# A nanobody meets a Comamonadaceae lipoprotein

The target is a predicted Comamonadaceae lipoprotein with a conserved Yx(FWY)xxD motif, and the binder is a nanobody. All structures and binding outcomes here are predictions, with no measured affinities behind them.

Target: MKIRLIPTLALSLLALASTFSQADMAVKGSAGLMVNSTGMTVYTFDKDVAGSGKSTCNGPCLTLWPAVMATADAKPQGDLSIVTRDDGGKQWAYKGKPLYLYSADGKPGDKMGDNFKDVWHVIKF

Starting nanobody: QVQLVESGGGLVQAGGSLRLSCAASRRTVTIDAMAWFRQAPGKEREFVAKIIWISGRTTYGDSVKGRFTISRDKGKNTVYLQMDSLKPEDTAVYYCAAVGLADDDIDTNYKMYWGQGTQVTVSS

This is the structural model for those sequences.
């Protein structure tokens, strides 16, 4: 008879389920700011229209403001949704606004992009 | 409206070094980043390195990480690429690029500006 207890022992590895804890979220809150999975500050861009499904920072803009990319299997969660970029990549959005990093930020806690040209903003909560 | 002029290309033996320079002039653009790209015959243009102008933060392509160093002199509006431990696979035309906003921009419409390129040839 085939060994069915091995699959049950694999299910007892509930530690694999714990790898999906809040610490594994692609975008999360930290110290009153929204950050990505490595603790880097994320930004919105005022030229983006909330809920439009479009990101307007493309091409050379991405050199300064990289998109916060989602994996192909990522799913919306609460206020987080996914926008498909013009190049087909998936980007996280918060309350319908696409999210970006800022290339001048070097470490968690940096927010050098806040209010850049008055159109780039951190997210506080 | 920026002019980018590359220099420092040439022929070098494998294992050798070269230093490229790229000067930006005639600027009506606030430069926010400068970068190096390269294109070998029959291949697509490849990212080599970038430097964020205000912070000095650098990023490298995987194929050059640890061998190439990008740097800047803000006073001369010049970016450099120090290329060490050169391999025949590094043979390409190297292009300087700048990313920025026109001084009269109101829409945050970033543009990329390109130099004409400089040839680097690494002999085996």
């Amino acid at each position: 008879m085939k060994i069915r207890l091995i699959p049950t022992l694999a299910l007892s590895l509930l530690a694999l389920a714990s790898t999906f804890s809040q610490a594994d979220m692609a975008v999360k809150g930290s110290a009153g700011l929204m950050v990505n999975s490595t603790g880097m500050t994320v930004y919105t861009f005022d030229k983006d229209v909330a809920g439009s499904g479009k990101s307007t920072c493309n091409g050379p803009c991405l050199t300064l403001w990289p998109a916060v990319m989602a994996t192909a299997d990522a799913k919306p969660q609460g206020d987080l949704s996914i926008v498909t970029r013009d190049d087909g990549g998936k980007q996280w959005a918060y309350k319908g606004k696409p999210l970006y990093l800022y290339s001048a930020d070097g470490k968690p806690g940096d927010k050098m992009g806040d209010n850049f040209k008055d159109v780039w903003h951190v997210i506080k909560f | 409206q920026v002019q980018l002029v590359e220099s420092g290309g040439g022929l070098v033996q494998a294992g050798g070094s070269l230093r490229l320079s790229c000067a930006a002039s005639r600027r009506t653009v606030t430069i926010d980043a400068m970068a190096w790209f390269r294109q070998a015959p029959g291949k697509e243009r490849e990212f080599v390195a970038k430097i964020i102008w205000i912070s000095g933060r650098t990023t490298y392509g995987d194929s050059v990480k640890g061998r190439f160093t990008i740097s800047r002199d803000k006073g001369k509006n010049t970016v450099y690429l120090q290329m060490d431990s050169l391999k025949p696979e590094d043979t390409a035309v190297y292009y300087c690029a700048a990313v920025g906003l026109a001084d009269d921009d109101i829409d945050t419409n970033y543009k990329m500006y390109w130099g004409q390129g400089t040839q680097v040839t690494v002999s085996s």

Numbering runs sequentially along each chain, without an antibody scheme. The nanobody's CDR3 loop lays Val99, Tyr110 and Met112 against a helical stretch of the target, from Pro60 to Leu64, and reaches out to target Phe45 and Lys117. CDR1 adds Asp32 against target Leu64, while CDR2 spans that helix and the target loop from Ser103 to Gly106. This design is the current lead until a mutant beats it.

## CDR3 and its surroundings

The first mutant changes binder aspartate 107, which grazes target Lys47, to glycine. The predicted verdict is reduced binding. Gly107 only skims target Phe45, Val119 and Trp120, although binder Thr108 now meets Lys47. The aspartate may help shape the loop, which glycine would loosen.

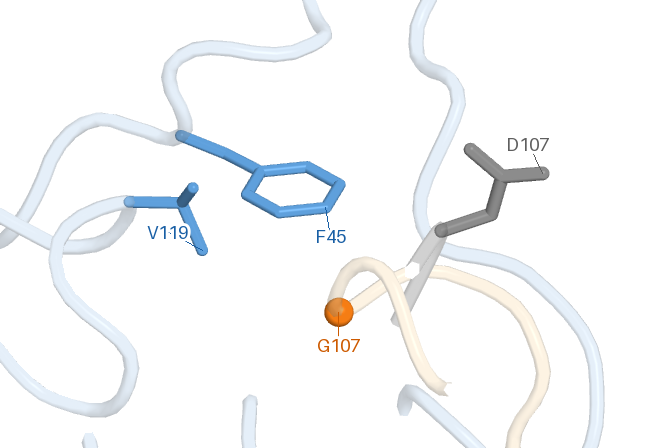
Aspartate 107 to glycine near target Phe45 and Val119, with the old side chain in gray, the new residue in orange and the target in blue. Only one of the repeated predictions is pictured each time, with dashes for its possible hydrogen bonds; the text follows the consensus of the predictions, so the two can differ.

Next, binder alanine 33 goes to serine and threonine 108 to isoleucine. The alanine brushes target Thr63 and Leu64, and the threonine rests on Phe45. The pair makes modelled binding essentially no different. Ser33 sits much as alanine does, and Ile108 adds target Lys117 and Val119, while binder Ile52 slips off Leu64. Gains and losses may cancel.

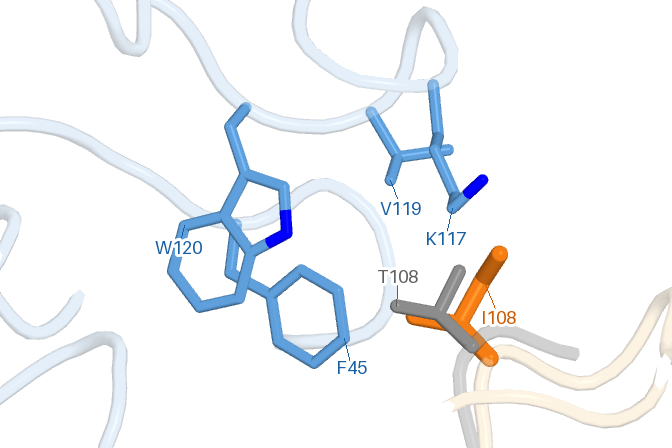
Threonine 108 to isoleucine, with target Phe45, Lys117, Val119 and Trp120.

Binder lysine 111, in light contact with target Pro60, becomes proline. This mutant is predicted to bind far more loosely, and it has no reliable pose. Proline restricts the backbone and removes its amide hydrogen, so it plausibly displaces the flanking binder residues, Tyr110 and Met112.

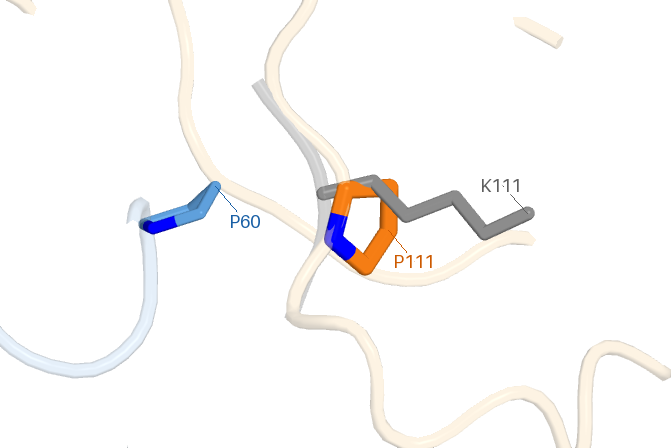
Lysine 111 to proline, overlaid on the earlier pose beside target Pro60.

## CDR2, between the helix and Ala104

Binder alanine 33, at the edge of the target helix, becomes tyrosine, and serine 55, against target Ala104 and Met112, becomes arginine. The computed verdict is sharply reduced binding, with no dependable placement on the target. Both edits put bulk where a small residue sat, and either could crowd the interface.

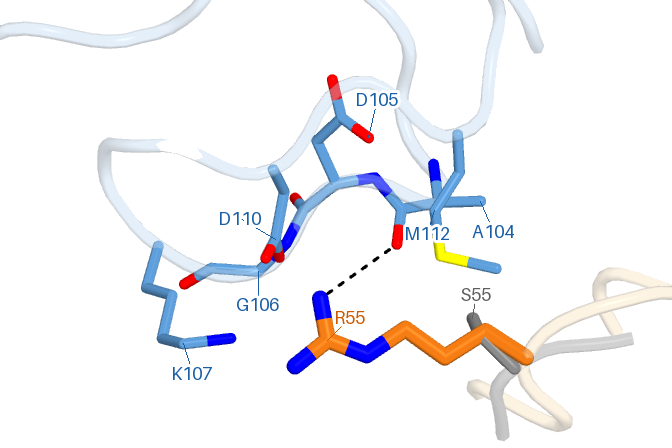
Serine 55 to arginine, with target Ala104, Asp105, Gly106, Lys107, Asp110 and Met112.

Another mutant takes binder alanine 33 to leucine, isoleucine 52 to threonine and serine 55 to aspartate. The isoleucine bridges target Leu64, Ser103 and Ala104. These edits make predicted binding much weaker. Leu33 presses on the helix and binder Asp32 gains a salt bridge to target Lys117, but Thr52 misses Leu64, Asp55 makes only glancing contacts, and binder Arg57 stops packing against target Asp105. A more polar CDR2 may suit this surface poorly, though no edit can be singled out.

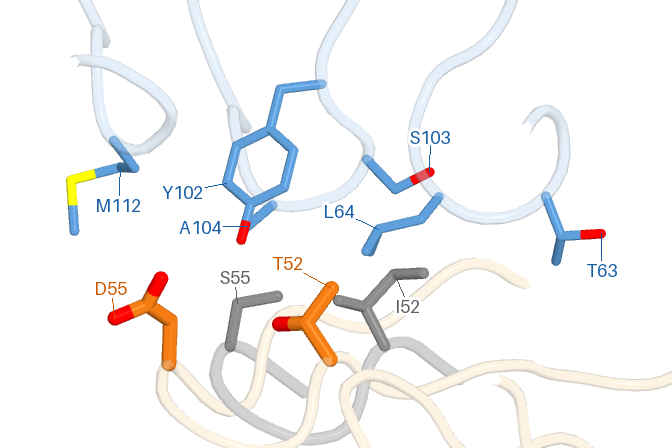
Isoleucine 52 to threonine and serine 55 to aspartate, with target Thr63, Leu64, Tyr102, Ser103, Ala104 and Met112.

Binder isoleucine 52, with the same bridging contacts, goes to glycine on its own. The nanobody is expected to hold the target far more loosely, and its position becomes uncertain. The hydrophobic side chain probably fills a space between helix and loop that glycine leaves empty.

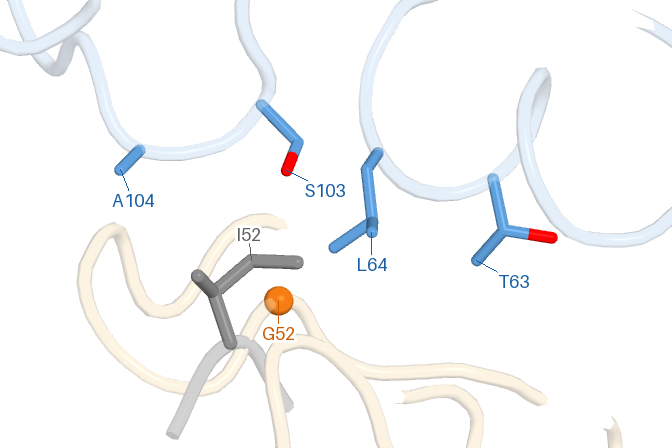
Isoleucine 52 to glycine, with target Thr63, Leu64, Ser103 and Ala104.

For binder serine 55 to valine, again facing target Ala104 and Met112, the modelled verdict is roughly unchanged binding. Valine keeps both contacts, suggesting that the hydroxyl is dispensable. Binder Ile52 loses target Leu64 here too, so that one contact seems not to be essential.

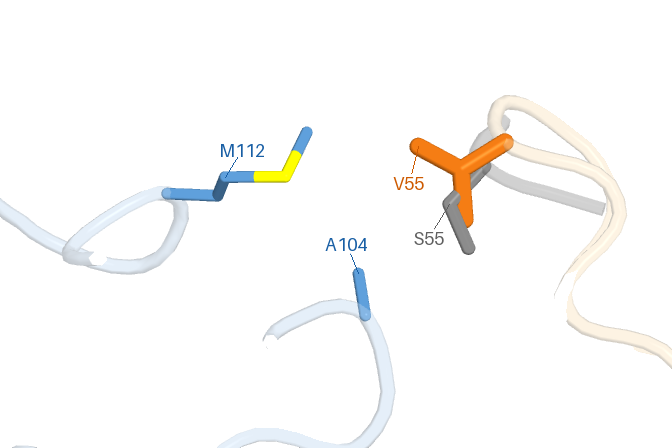
Serine 55 to valine, with target Ala104 and Met112.

## The Ala104 loop and Lys117

Binder isoleucine 54, which skims target Ala104, becomes leucine, while leucine 101, lying against target Lys117, becomes glycine. Together they make computed binding much weaker, leaving no trustworthy pose. Losing the leucine's packing on the lysine is a plausible cause, but the edit at 54 may contribute.

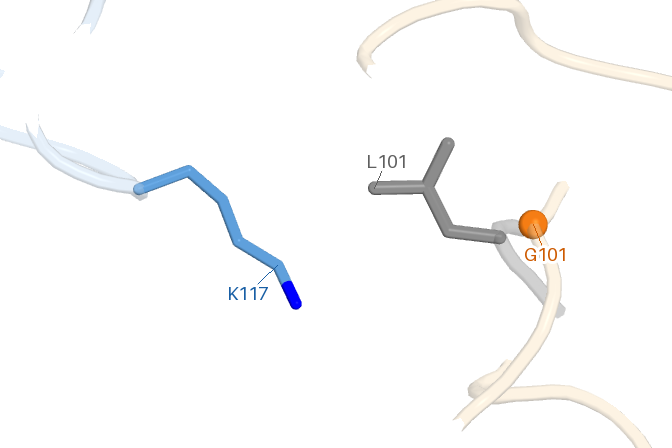
Leucine 101 to glycine, overlaid on the earlier pose beside target Lys117.

Binder lysine 50 goes to asparagine, arginine 57 to lysine and leucine 101 to glutamate. Lys50 hydrogen-bonds to the backbone of target Thr63, Arg57 lies along Ala104 to Gly106 and bonds to the Asp105 backbone, and Leu101 meets Lys117. This mutant is predicted to bind far more loosely and has no convincing pose. Shorter side chains may miss those backbone bonds, and any attraction between glutamate and Lys117 is apparently not enough to rescue it.

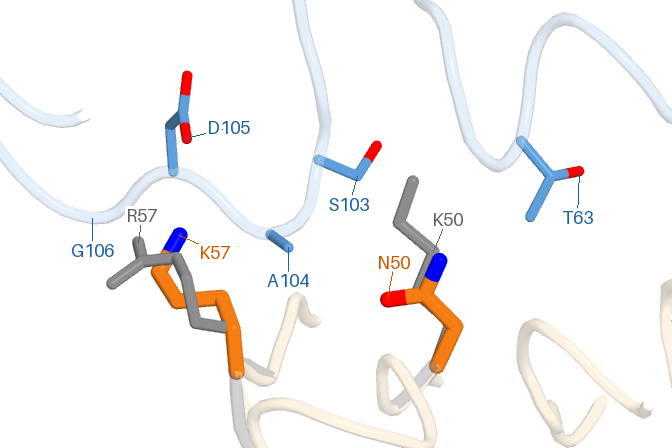
Arginine 57 to lysine and lysine 50 to asparagine, overlaid on the earlier pose with target Thr63 and Ser103 to Gly106.

## The Phe45 patch and the helix

Binder aspartate 107, at the fringe of target Lys47, now becomes valine. The predicted verdict is reduced binding, even though valine settles against target Val119. As with glycine, the cost may lie in loop shape or in losing a negative charge near the lysine.

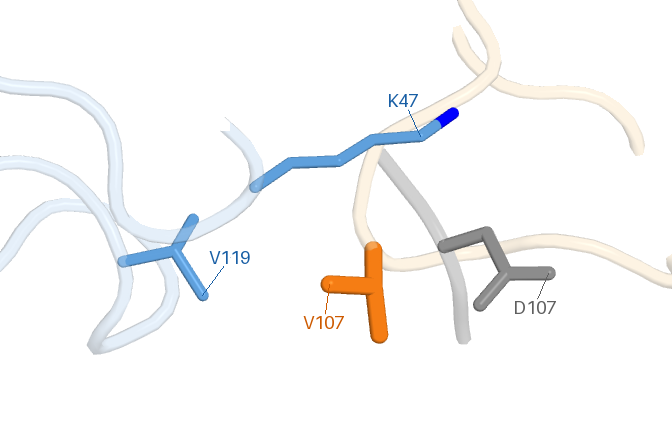
Aspartate 107 to valine, with target Lys47 and Val119.

Binder alanine 33 to proline and aspartate 107 to glutamate replace light contacts with the target helix and Lys47. The pair makes modelled binding weaker. Pro33 rests on target Thr63, Glu107 forms a backbone hydrogen bond with Lys47, and binder Ile52 leaves Leu64. Keeping the charge at 107 does not protect this mutant, though the proline could be responsible.

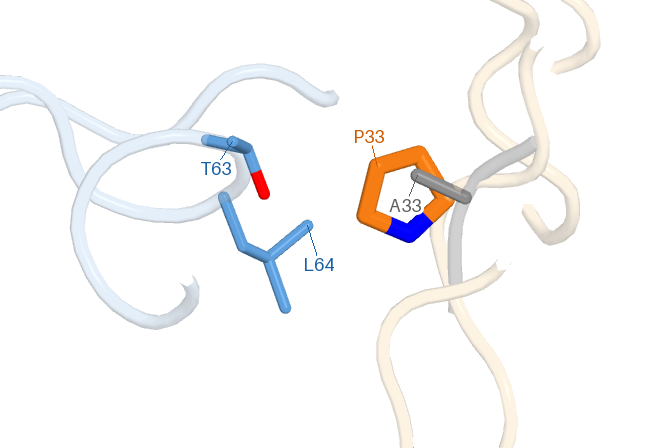
Alanine 33 to proline, with target Thr63 and Leu64.

Binder serine 55 goes to glycine and valine 99 to isoleucine. The serine touches target Ala104 and Met112, and the valine sits on Pro60, Thr63 and Leu64. The computed grip on the target is looser. Gly55 has no lasting contact, Ile99 keeps the valine's partners, and binder Ile52 again loses Leu64. Extra bulk may fit poorly against the helix, but the two effects cannot be separated.

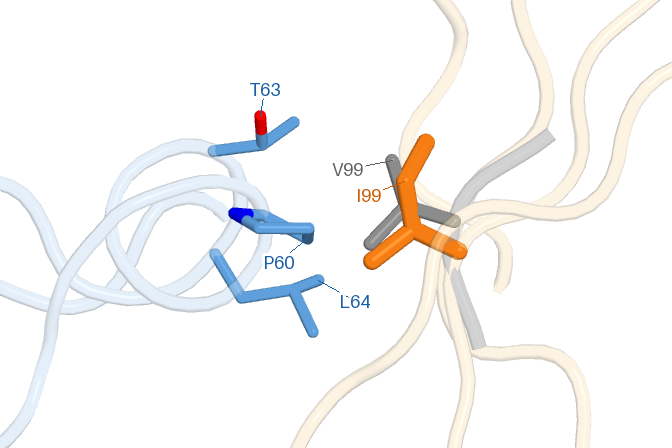
Valine 99 to isoleucine, with target Pro60, Thr63 and Leu64.

Binder threonine 108, resting on target Phe45, becomes phenylalanine. The predicted verdict is improved binding, and this mutant becomes the current lead. The ring reaches target Phe45, Lys47, Lys117 and Val119. It probably covers the hydrophobic residues and the lysines' carbon chains more fully than threonine or isoleucine can.

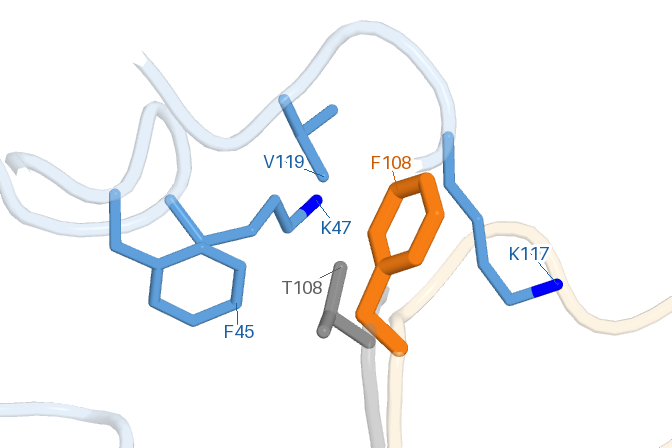
Threonine 108 to phenylalanine, with target Phe45, Lys47, Lys117 and Val119.

## The tips of CDR2 and CDR3

With Phe108 in place, binder isoleucine 54 becomes asparagine and alanine 102 becomes glutamate. The isoleucine brushes target Tyr102 and Ala104, while the alanine has no steady partner. The edits make predicted binding stronger, and both join the current lead. Neither new residue holds a contact. Binder Lys50 gains a hydrogen bond to target Ser103, but binder Ser55 eases off Ala104 and Arg57 loses its bonds to the target's Ser103 and Asp105 backbone. These contacts do not explain the gain.

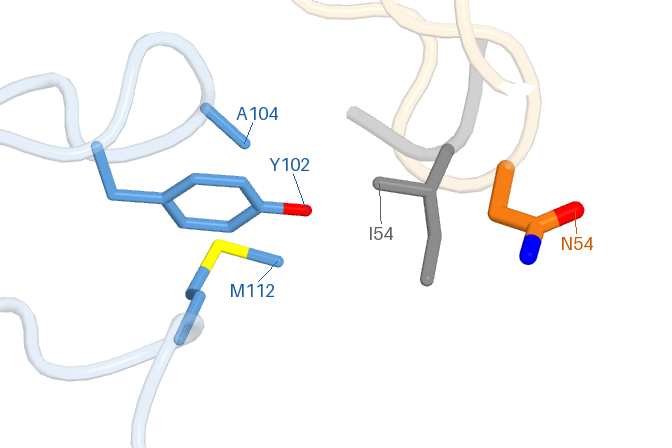
Isoleucine 54 to asparagine, with target Tyr102, Ala104 and Met112.

Binder tryptophan 53 goes to leucine, serine 55 to glycine and isoleucine 106 to proline. The tryptophan has no steady contact, the serine now only grazes target Ala104 and Met112, and the isoleucine makes a backbone hydrogen bond with Lys47. This mutant is modelled to bind more tightly than the current lead, and all three edits stay.

Leu53 remains unengaged, Gly55 skims target Met112, and Pro106 keeps the backbone bond. Binder Asn54 now hydrogen-bonds to target Tyr102 and meets Phe116, while Arg57 regains the Ser103 backbone and Lys50 lets go of Ser103. Glycine may let CDR2 resettle around Asn54, an option the earlier Gly55 mutant lacked, and proline may stiffen CDR3. No edit earns the credit alone.

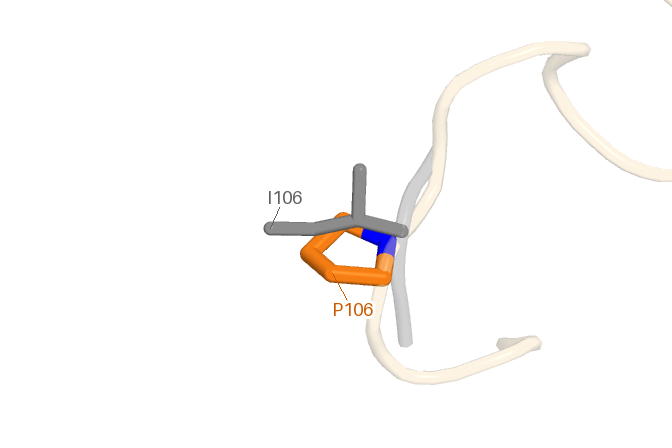
Isoleucine 106 to proline, with no target residue near enough to be drawn.

## The whole interface

The best design carries Leu53, Asn54, Gly55, Glu102, Pro106 and Phe108. It has a confidently modelled interface and is predicted to bind far better than the start.

Final nanobody: QVQLVESGGGLVQAGGSLRLSCAASRRTVTIDAMAWFRQAPGKEREFVAKIILNGGRTTYGDSVKGRFTISRDKGKNTVYLQMDSLKPEDTAVYYCAAVGLEDDDPDFNYKMYWGQGTQVTVSS

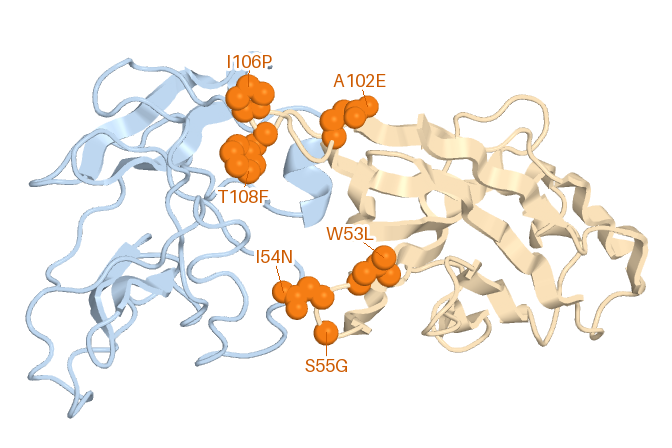
The final complex, with the target in pale blue, the binder in pale orange and the changed side chains as orange spheres.

Against this target, the predictions most clearly favor an aromatic ring at binder position 108, over target Phe45 and Val119, and a hydrophobic side chain at 52, between target Leu64 and Ala104. The best design also keeps binder Val99, Tyr110 and Met112 on the helix, Leu101 and Asp32 at target Lys117, and long, basic Lys50 and Arg57 reaching the target backbone. Position 54 can use a polar side chain to meet target Tyr102.

The predictions argue against glycine at binder 52, proline at 111 and replacing Asp107. Less firmly, since those edits come in combinations, they favor keeping positions 33 and 55 small and avoiding a charge at 55.